The starting design is a 114-residue nanobody set against a bacterial STAS domain-containing protein.

Target sequence: MQKYQLPHHLTFNNIKVVYQEVVALIHQGDALEISFDYIDTPNTLCSAFILACIKVSKAHHKKIFFVHVPKGVFVLLEHQDLISVVEGYCS

Starting nanobody: QVQLVESGGGLVQAEGSLRLSCLVSGDGVDLFLIGWYRQAPGKQREFVARILGETTIKYADSVRGRFTISKDNSKKTLYLQMGSLQPEDTAVYYCRLIDGYAYWGQGTQVTVSS

Folding the sequences together gives this model.
């Protein structure tokens, strides 16, 4: 299983590049683990990124897993009624 | 090393009640996102109920009004009070915690006879 480590922040300046790198890794293998271990200031880009990755993985029949997702991201997901969508992709 | 151990399962008559417990062990563990899932023989595992934080609770539609989820942070224990049990509630019930990683318990069997 391939692994990708997110940077300490997801920002408008880096999100396109981060997403492109993750999508490339999704296409390369059967499964990808995406780590939030370095994320120290969760924001709505984190929840948007998670959902975009899930959409791509489903469209291409690939497996993705998120680890070390911060509590703040789950709070944001709950406000959007998306915990049920995301929780199955946490490992 | 986080461990989840379910207990309280058993055989019960239809319309009966059971109370399940899930004891979580491990240093520094936080019961922030924790819940119950179940799997009937030959079927996929399905969501039953979860707690996010201290007050945000969600139930599957099939159990709403019959089951009550709760937790005791000081005892590191998750509970499921199951009432008005029906044969279709027969399954292995699993505790799941998300705290950095996702952890599963070994499950406890609930069998509801008609």
């Amino acid at each position: 299983m391939q692994k990708y480590q997110l940077p300490h922040h997801l920002t408008f300046n880096n999100i396109k590049v981060v997403y492109q790198e993750v999508v490339a890794l999704i296409h390369q293998g059967d499964a990808l683990e995406i780590s939030f271990d370095y994320i120290d200031t969760p924001n709505t880009l984190c929840s948007a990124f998670i959902l975009a990755c899930i959409k791509v993985s489903k469209a291409h029949h690939k497996k993705i897993f998120f680890v070390h997702v911060p509590k703040g991201v789950f709070v944001l997901l709950e406000h959007q009624d998306l915990i049920s969508v995301v929780e199955g992709y946490c490992s | 090393q986080v461990q989840l151990v379910e207990s309280g399962g058993g055989l019960v008559q239809a319309e009966g009640s059971l109370r399940l417990s899930c004891l979580v062990s491990g240093d520094g563990v936080d019961l922030f996102l924790i819940g119950w899932y179940r799997q009937a023989p030959g079927k996929q595992r399905e969501f039953v109920a979860r707690i996010l934080g201290e007050t945000t609770i969600k139930y599957a539609d099939s159990v709403r009004g019959r089951f009550t989820i709760s937790k005791d942070n000081s005892k590191k224990t998750l509970y499921l009070q199951m009432g008005s049990l029906q044969p279709e509630d027969t399954a292995v019930y699993y505790c799941r915690l998300i705290d950095g990683y996702a952890y599963w318990g070994q499950g406890t069997q609930v069998t509801v006879s008609s």

All structures and outcomes here come from prediction rather than measurement, so real binding may differ. Residues are numbered sequentially along each chain, not by an antibody scheme.

The nanobody's CDR1 and CDR2 loops lie against a helical part of the target, with hydrophobic side chains meeting the target's Phe74 and Ile83 and charged ones pairing with its Lys71, Asp81 and Glu87. Framework Tyr37 also hydrogen-bonds to that glutamate. CDR3 runs alongside the target's Val67, His68, Cys90 and Ser91. Every swap below is made in the nanobody, on the current lead, which at first is this design.

## Candidate 1: D30E + R96V

Asp30 in CDR1 forms a salt bridge with the target's Lys71, and Arg96 in CDR3 hydrogen-bonds to the backbone of its Glu87 and Cys90. The candidate is predicted to bind far more weakly, with no reliable placement on the target. Glutamate keeps the charge, whereas valine's side chain cannot donate hydrogen bonds, so R96V is the likelier cause.

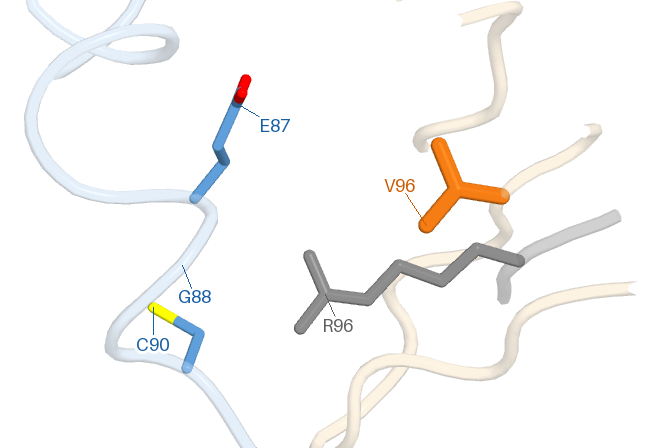
R96V beside the target's Glu87 and Cys90, with the old side chain gray, the new one orange and target residues blue. These views use one predicted model apiece and draw its polar contacts as dashes; some don't hold up in repeat predictions, and the text doesn't count them.

## Candidate 2: L33F

Leu33 in CDR1 rests against the target's Phe74. With phenylalanine here, the modelled interaction gets stronger. The ring keeps that contact and also reaches the target's Ile83, probably covering more of the hydrophobic patch. L33F enters the current lead.

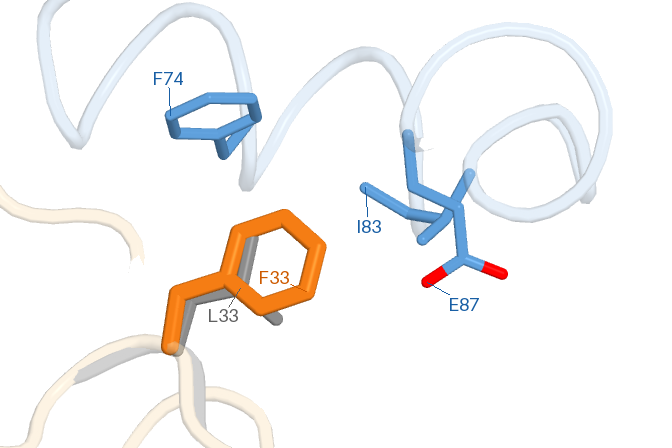
L33F with the target's Phe74, Ile83 and Glu87.

## Candidate 3: L52D

Leu52 in CDR2 lies against the target's Phe74, Glu78 and Ile83. Aspartate is expected to reduce affinity sharply, and the complex has no dependable arrangement. The swap likely costs hydrophobic contact while bringing a negative charge close to Glu78.

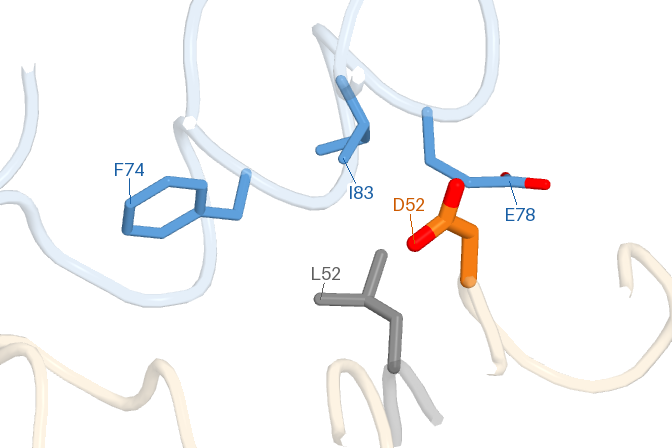
L52D with the target's Phe74, Glu78 and Ile83.

## Candidate 4: F33V + R96K

Phe33 spans the target's Phe74 and Ile83, while Arg96 bonds to the backbone of its Glu87 and Cys90. This pair comes out far behind in the prediction. Val33 reaches only Phe74, and Lys96 holds only Glu87.

Nearby, Leu52 trades the target's Ile83 for Val75, Tyr37 leans on Glu87, and Lys58 forms a salt bridge with Asp81. These gains apparently fail to compensate. Either swap could matter: valine is short, and lysine lacks arginine's broad, forked hydrogen-bonding tip.

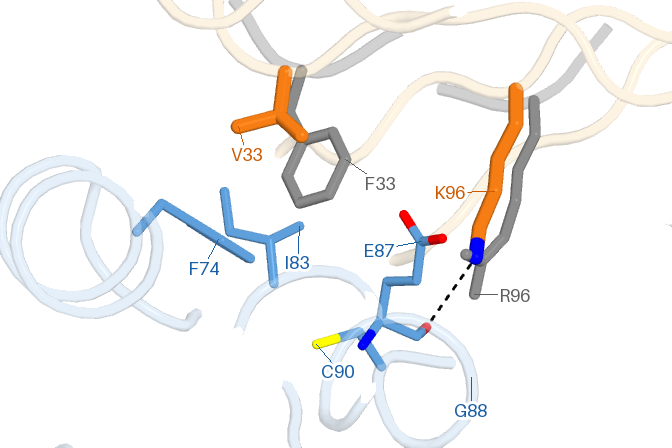
F33V + R96K with the target's Phe74, Ile83, Glu87 and Cys90.

## Candidate 5: F32W + D99N

Phe32 in CDR1 touches the target's Lys71, and Asp99 in CDR3 makes no lasting contact. Together the swaps are expected to enhance affinity. Trp32 keeps Lys71 and extends to the target's Phe74 and Val75, while Asn99 stays unengaged. The broader ring offers a plausible explanation, although removing a negative charge may also contribute. Both swaps are carried forward.

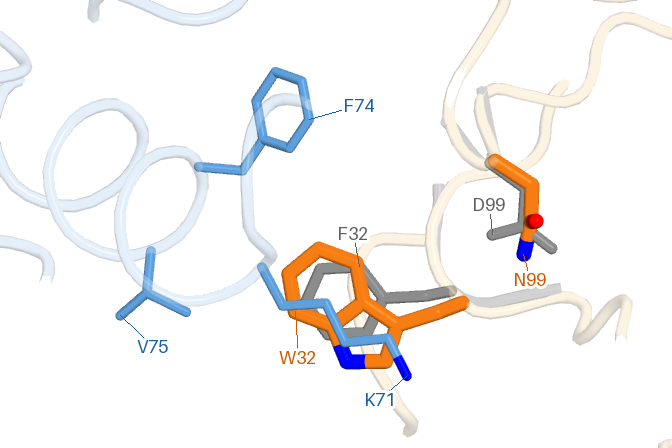
F32W + D99N with the target's Lys71, Phe74 and Val75.

## Candidate 6: F33W + R96N

Phe33 covers the target's Phe74 and Ile83, and Arg96 reaches the backbone of its Glu87 and Cys90. The modelled interaction becomes much weaker, and the nanobody's position is uncertain. Tryptophan may be too bulky here, or asparagine too short to replace arginine's bonds; the pairing leaves this open.

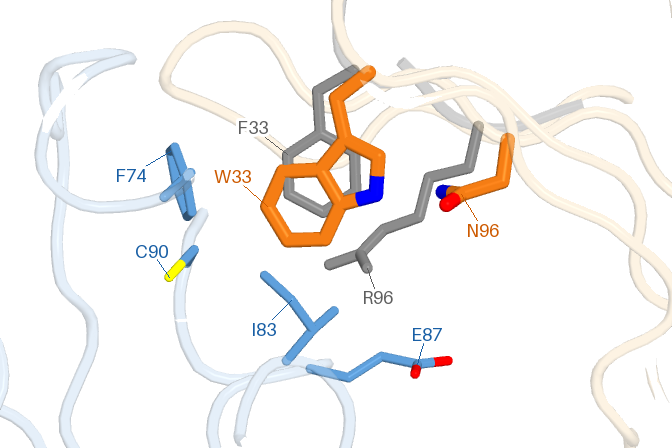
F33W + R96N with the target's Phe74, Ile83, Glu87 and Cys90.

## Candidate 7: D30S + R50E

Asp30 pairs with the target's Lys71. Arg50 in CDR2 lies along the target's Ile83 and forms a salt bridge with Glu87. These swaps are expected to hurt badly, and no convincing complex emerges. Both remove a charge pair, and Glu50 would probably repel the glutamate that arginine attracts.

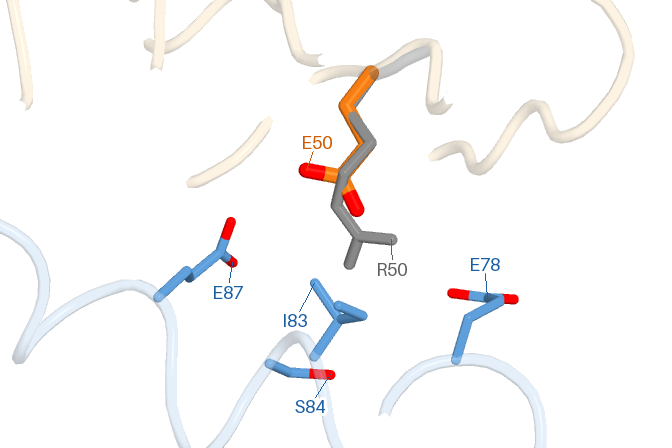
R50E, overlaid on the earlier design's pose, with the target's Glu78, Ile83, Ser84 and Glu87.

## Candidate 8: W32F + R50S

Trp32 covers the target's Lys71, Phe74 and Val75, and Arg50 engages its Ile83 and Glu87. Predicted binding is far weaker, without a trustworthy pose. Earlier leads sit on the target with Phe32, so suspicion falls mainly on Ser50, which has neither arginine's reach nor its charge.

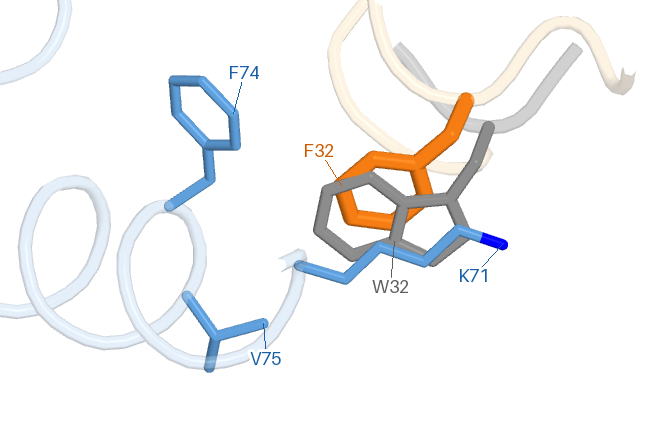
W32F with the target's Lys71, Phe74 and Val75.

## Candidate 9: K58S + Y101D

Lys58 in CDR2 only grazes the target's Asp81 and Ser84, while Tyr101 in CDR3 sits against its Val67, His68 and Ser91. In the prediction, the candidate falls well behind the current lead.

Ser58 has no stable partner, and Asp101 merely brushes the tyrosine's former neighbours. Phe33 also loses the target's Ile83, and Ile98 loses Cys90. Losing the ring may loosen the wider interface, and both swaps make the nanobody more negative against a site rich in acidic residues.

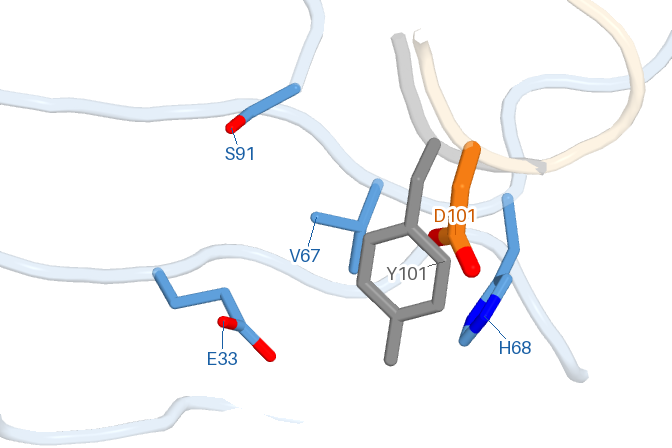
Y101D with the target's Glu33, Val67, His68 and Ser91.

## Candidate 10: T56S + Y101R

Thr56 in CDR2 touches the target's Glu78, and Tyr101 contacts its Val67, His68 and Ser91. The resulting nanobody is predicted to bind more tightly.

Ser56 stays against Glu78 and adds a hydrogen bond to it. Arg101 gives up Val67 and His68 but keeps Ser91 and forms a salt bridge with Glu33 on a target strand, despite nearing the target's positive Lys3. Arg50 also gains a hydrogen bond to the target's Ser84. The new polar contacts probably outweigh the losses, though neither swap can be credited alone. Both join the current lead.

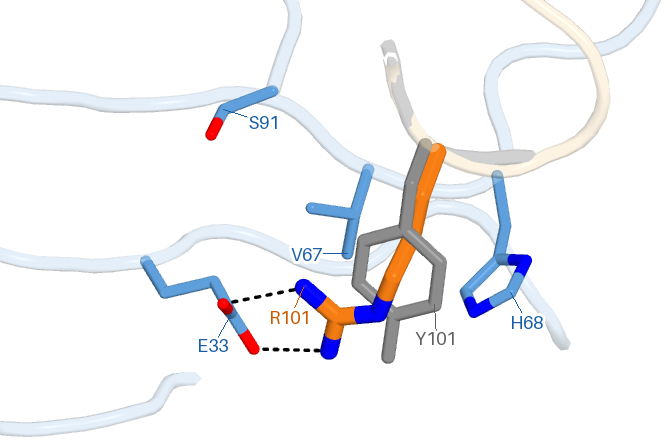
Y101R with the target's Glu33, Val67, His68 and Ser91.

## Candidate 11: G100R + R101D

Gly100 in CDR3 makes a backbone-to-backbone hydrogen bond with the target's His68, and Arg101 pairs with its Glu33 and touches Ser91. A large drop in affinity is expected.

Arg100 keeps the backbone bond, forms a salt bridge with the target's Asp40, bonds to the backbone of Ile39 and Val69, and rests on His68 and Pro70. Asp101 hydrogen-bonds to His68 but loses Glu33 and Ser91. Elsewhere, Phe33 leaves the target's Ile83, Tyr37 loses its bond to Glu87, and Ser56 fits less closely against Glu78. The local gains seem to come at the expense of the overall fit.

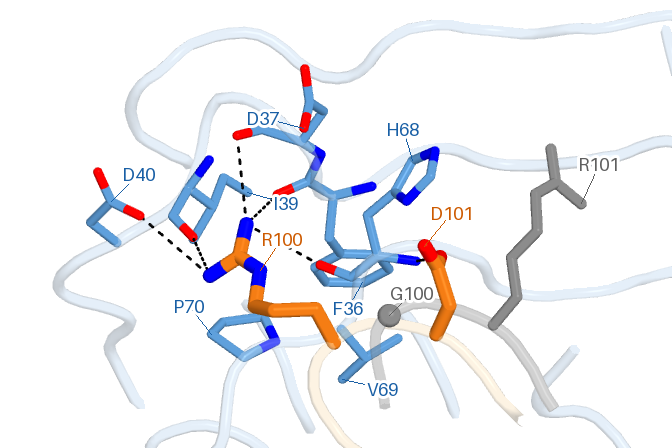
G100R + R101D with the target's Ile39, Asp40, His68, Val69 and Pro70.

## Candidate 12: R50N + G100S

Arg50 engages the target's Ile83, Ser84 and Glu87, while Gly100 bonds to the backbone of its His68. The modelled interaction weakens greatly, leaving the binding position unresolved. Asparagine cannot form the salt bridge, and serine may restrict the CDR3 backbone, so either could be responsible.

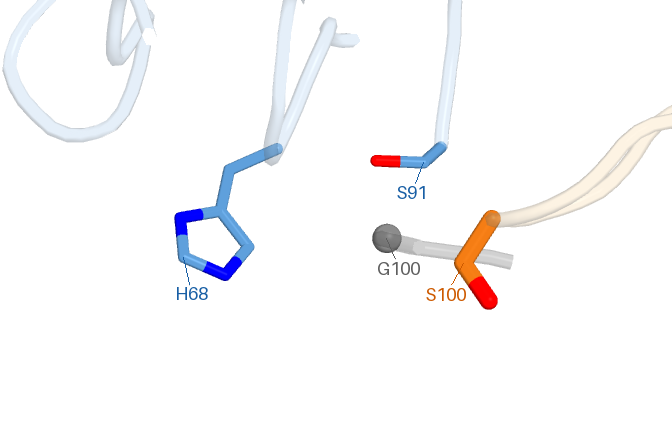
G100S with the target's His68 and Ser91.

## Candidate 13: F33N + L52E

Phe33 meets the target's Phe74 and Ile83, and Leu52 meets its Glu78 and Ile83. This combination is expected to hurt severely and yields no credible docking. Polar groups probably suit this hydrophobic patch poorly, and Glu52, like Asp52 before it, would bring a like charge toward Glu78.

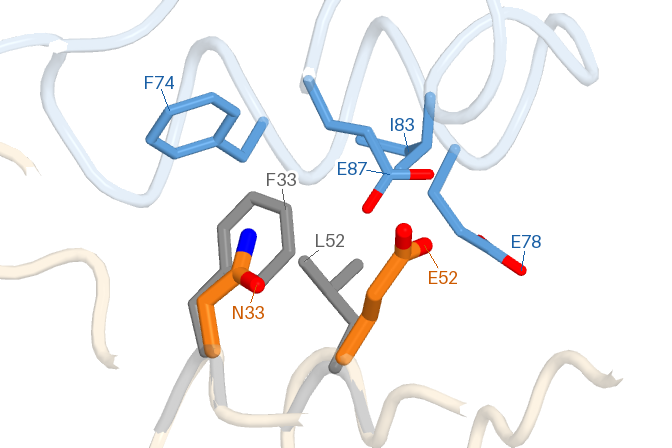
F33N + L52E, overlaid on the earlier design's pose, with the target's Phe74, Glu78, Ile83 and Glu87.

## Candidate 14: G100A

Gly100 contacts the target's His68 through its backbone, and alanine adds just a methyl group. The candidate is predicted to bind much more weakly. Ala100 keeps the hydrogen bond and even nestles against His68, while Ser56 loses its close fit with the target's Glu78.

These contacts hardly explain so large a change. The loop may need a shape that glycine adopts most easily, which would also fit the candidates carrying Arg100 and Ser100.

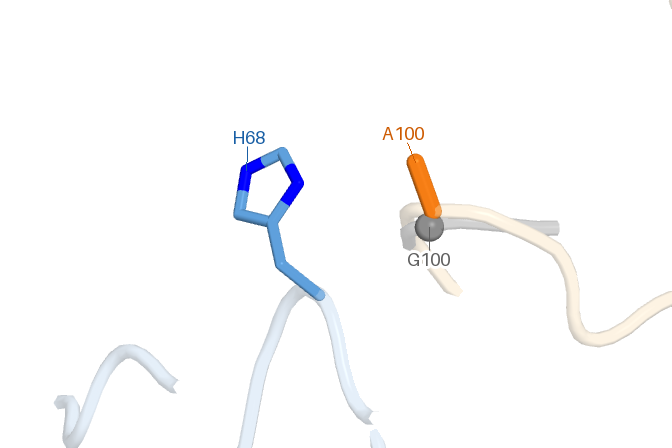
G100A with the target's His68.

## Candidate 15: W32L

Trp32 lies across Lys71, Phe74 and Val75 on a target helix. With leucine, expected affinity falls steeply and the nanobody finds no reliable seat. Because leucine is also hydrophobic, this single swap suggests that the position needs the broad, flat surface of an aromatic ring.

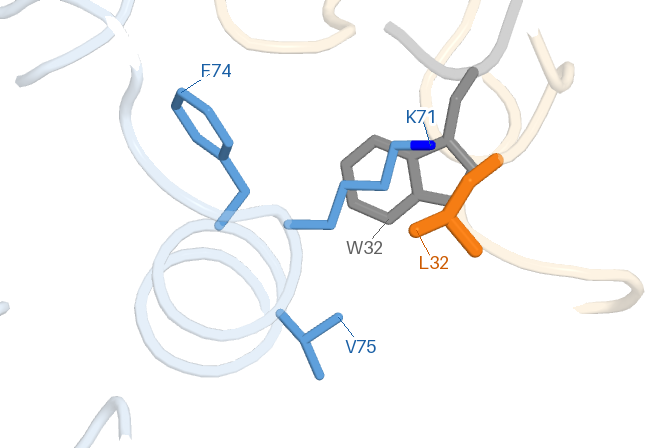
W32L with the target's Lys71, Phe74 and Val75.

## Candidate 16: W32F + N99D

These swaps restore two starting residues, replacing Trp32, which covers the target's Lys71, Phe74 and Val75, and Asn99, which has no steady partner. The candidate comes out behind in the prediction.

Phe32 keeps Lys71 and Phe74 but misses Val75, and Asp99 remains unengaged. Phe33 gains contact with the target's Glu87, while Arg50 loses its bond to Ser84. Phenylalanine seems a partial substitute for tryptophan, though the restored charge at position 99 may share the blame.

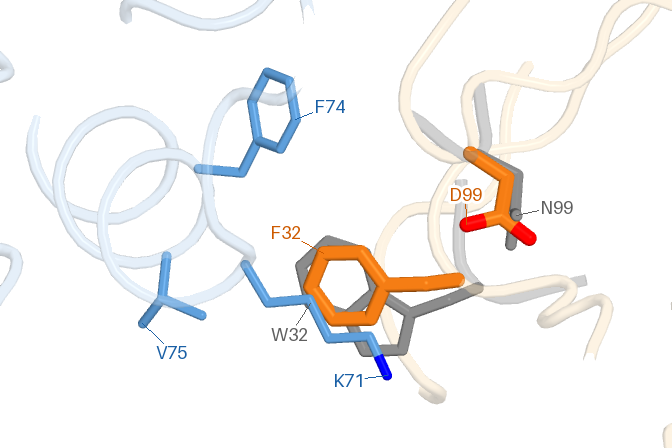
W32F + N99D with the target's Lys71, Phe74 and Val75.

## The resulting design

The best design overall is candidate 10, which carries F32W + L33F + T56S + D99N + Y101R. It is predicted to bind far more tightly than the start, and its interface is modelled with confidence.

Final nanobody: QVQLVESGGGLVQAEGSLRLSCLVSGDGVDLWFIGWYRQAPGKQREFVARILGETSIKYADSVRGRFTISKDNSKKTLYLQMGSLQPEDTAVYYCRLINGRAYWGQGTQVTVSS

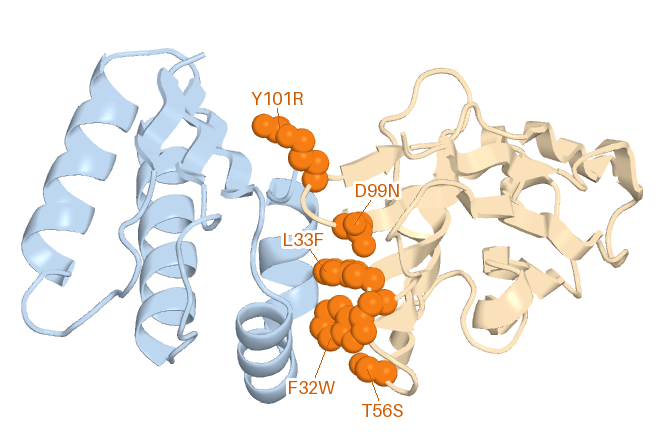
The whole final complex, with the target pale blue, the nanobody pale orange and the side chains that differ from the start as orange spheres.

## What the target wants

The predictions favor broad hydrophobic cover of the target's Phe74, Val75 and Ile83. In the nanobody, that means tryptophan at 32, phenylalanine at 33 and leucine at 52, with Ile98 lying against the target's Phe74 and Cys90.

Around this patch, they favor matched polar partners: Asp30 for the target's Lys71, Ser56 for Glu78, Arg101 for Glu33, and Arg96 for the backbone of Glu87 and Cys90. The target's Glu87 is a hub, also met by the nanobody's Arg50, Tyr37 and Phe47. These preferences are less certain, since the polar positions are only ever swapped in pairs. Position 100 is best left as glycine, bonded to the backbone of the target's His68.

The predictions argue against acidic residues at nanobody positions 50, 52 and 101, smaller side chains at 32 and 33, replacing Arg50 or Arg96, and adding even a methyl group at 100.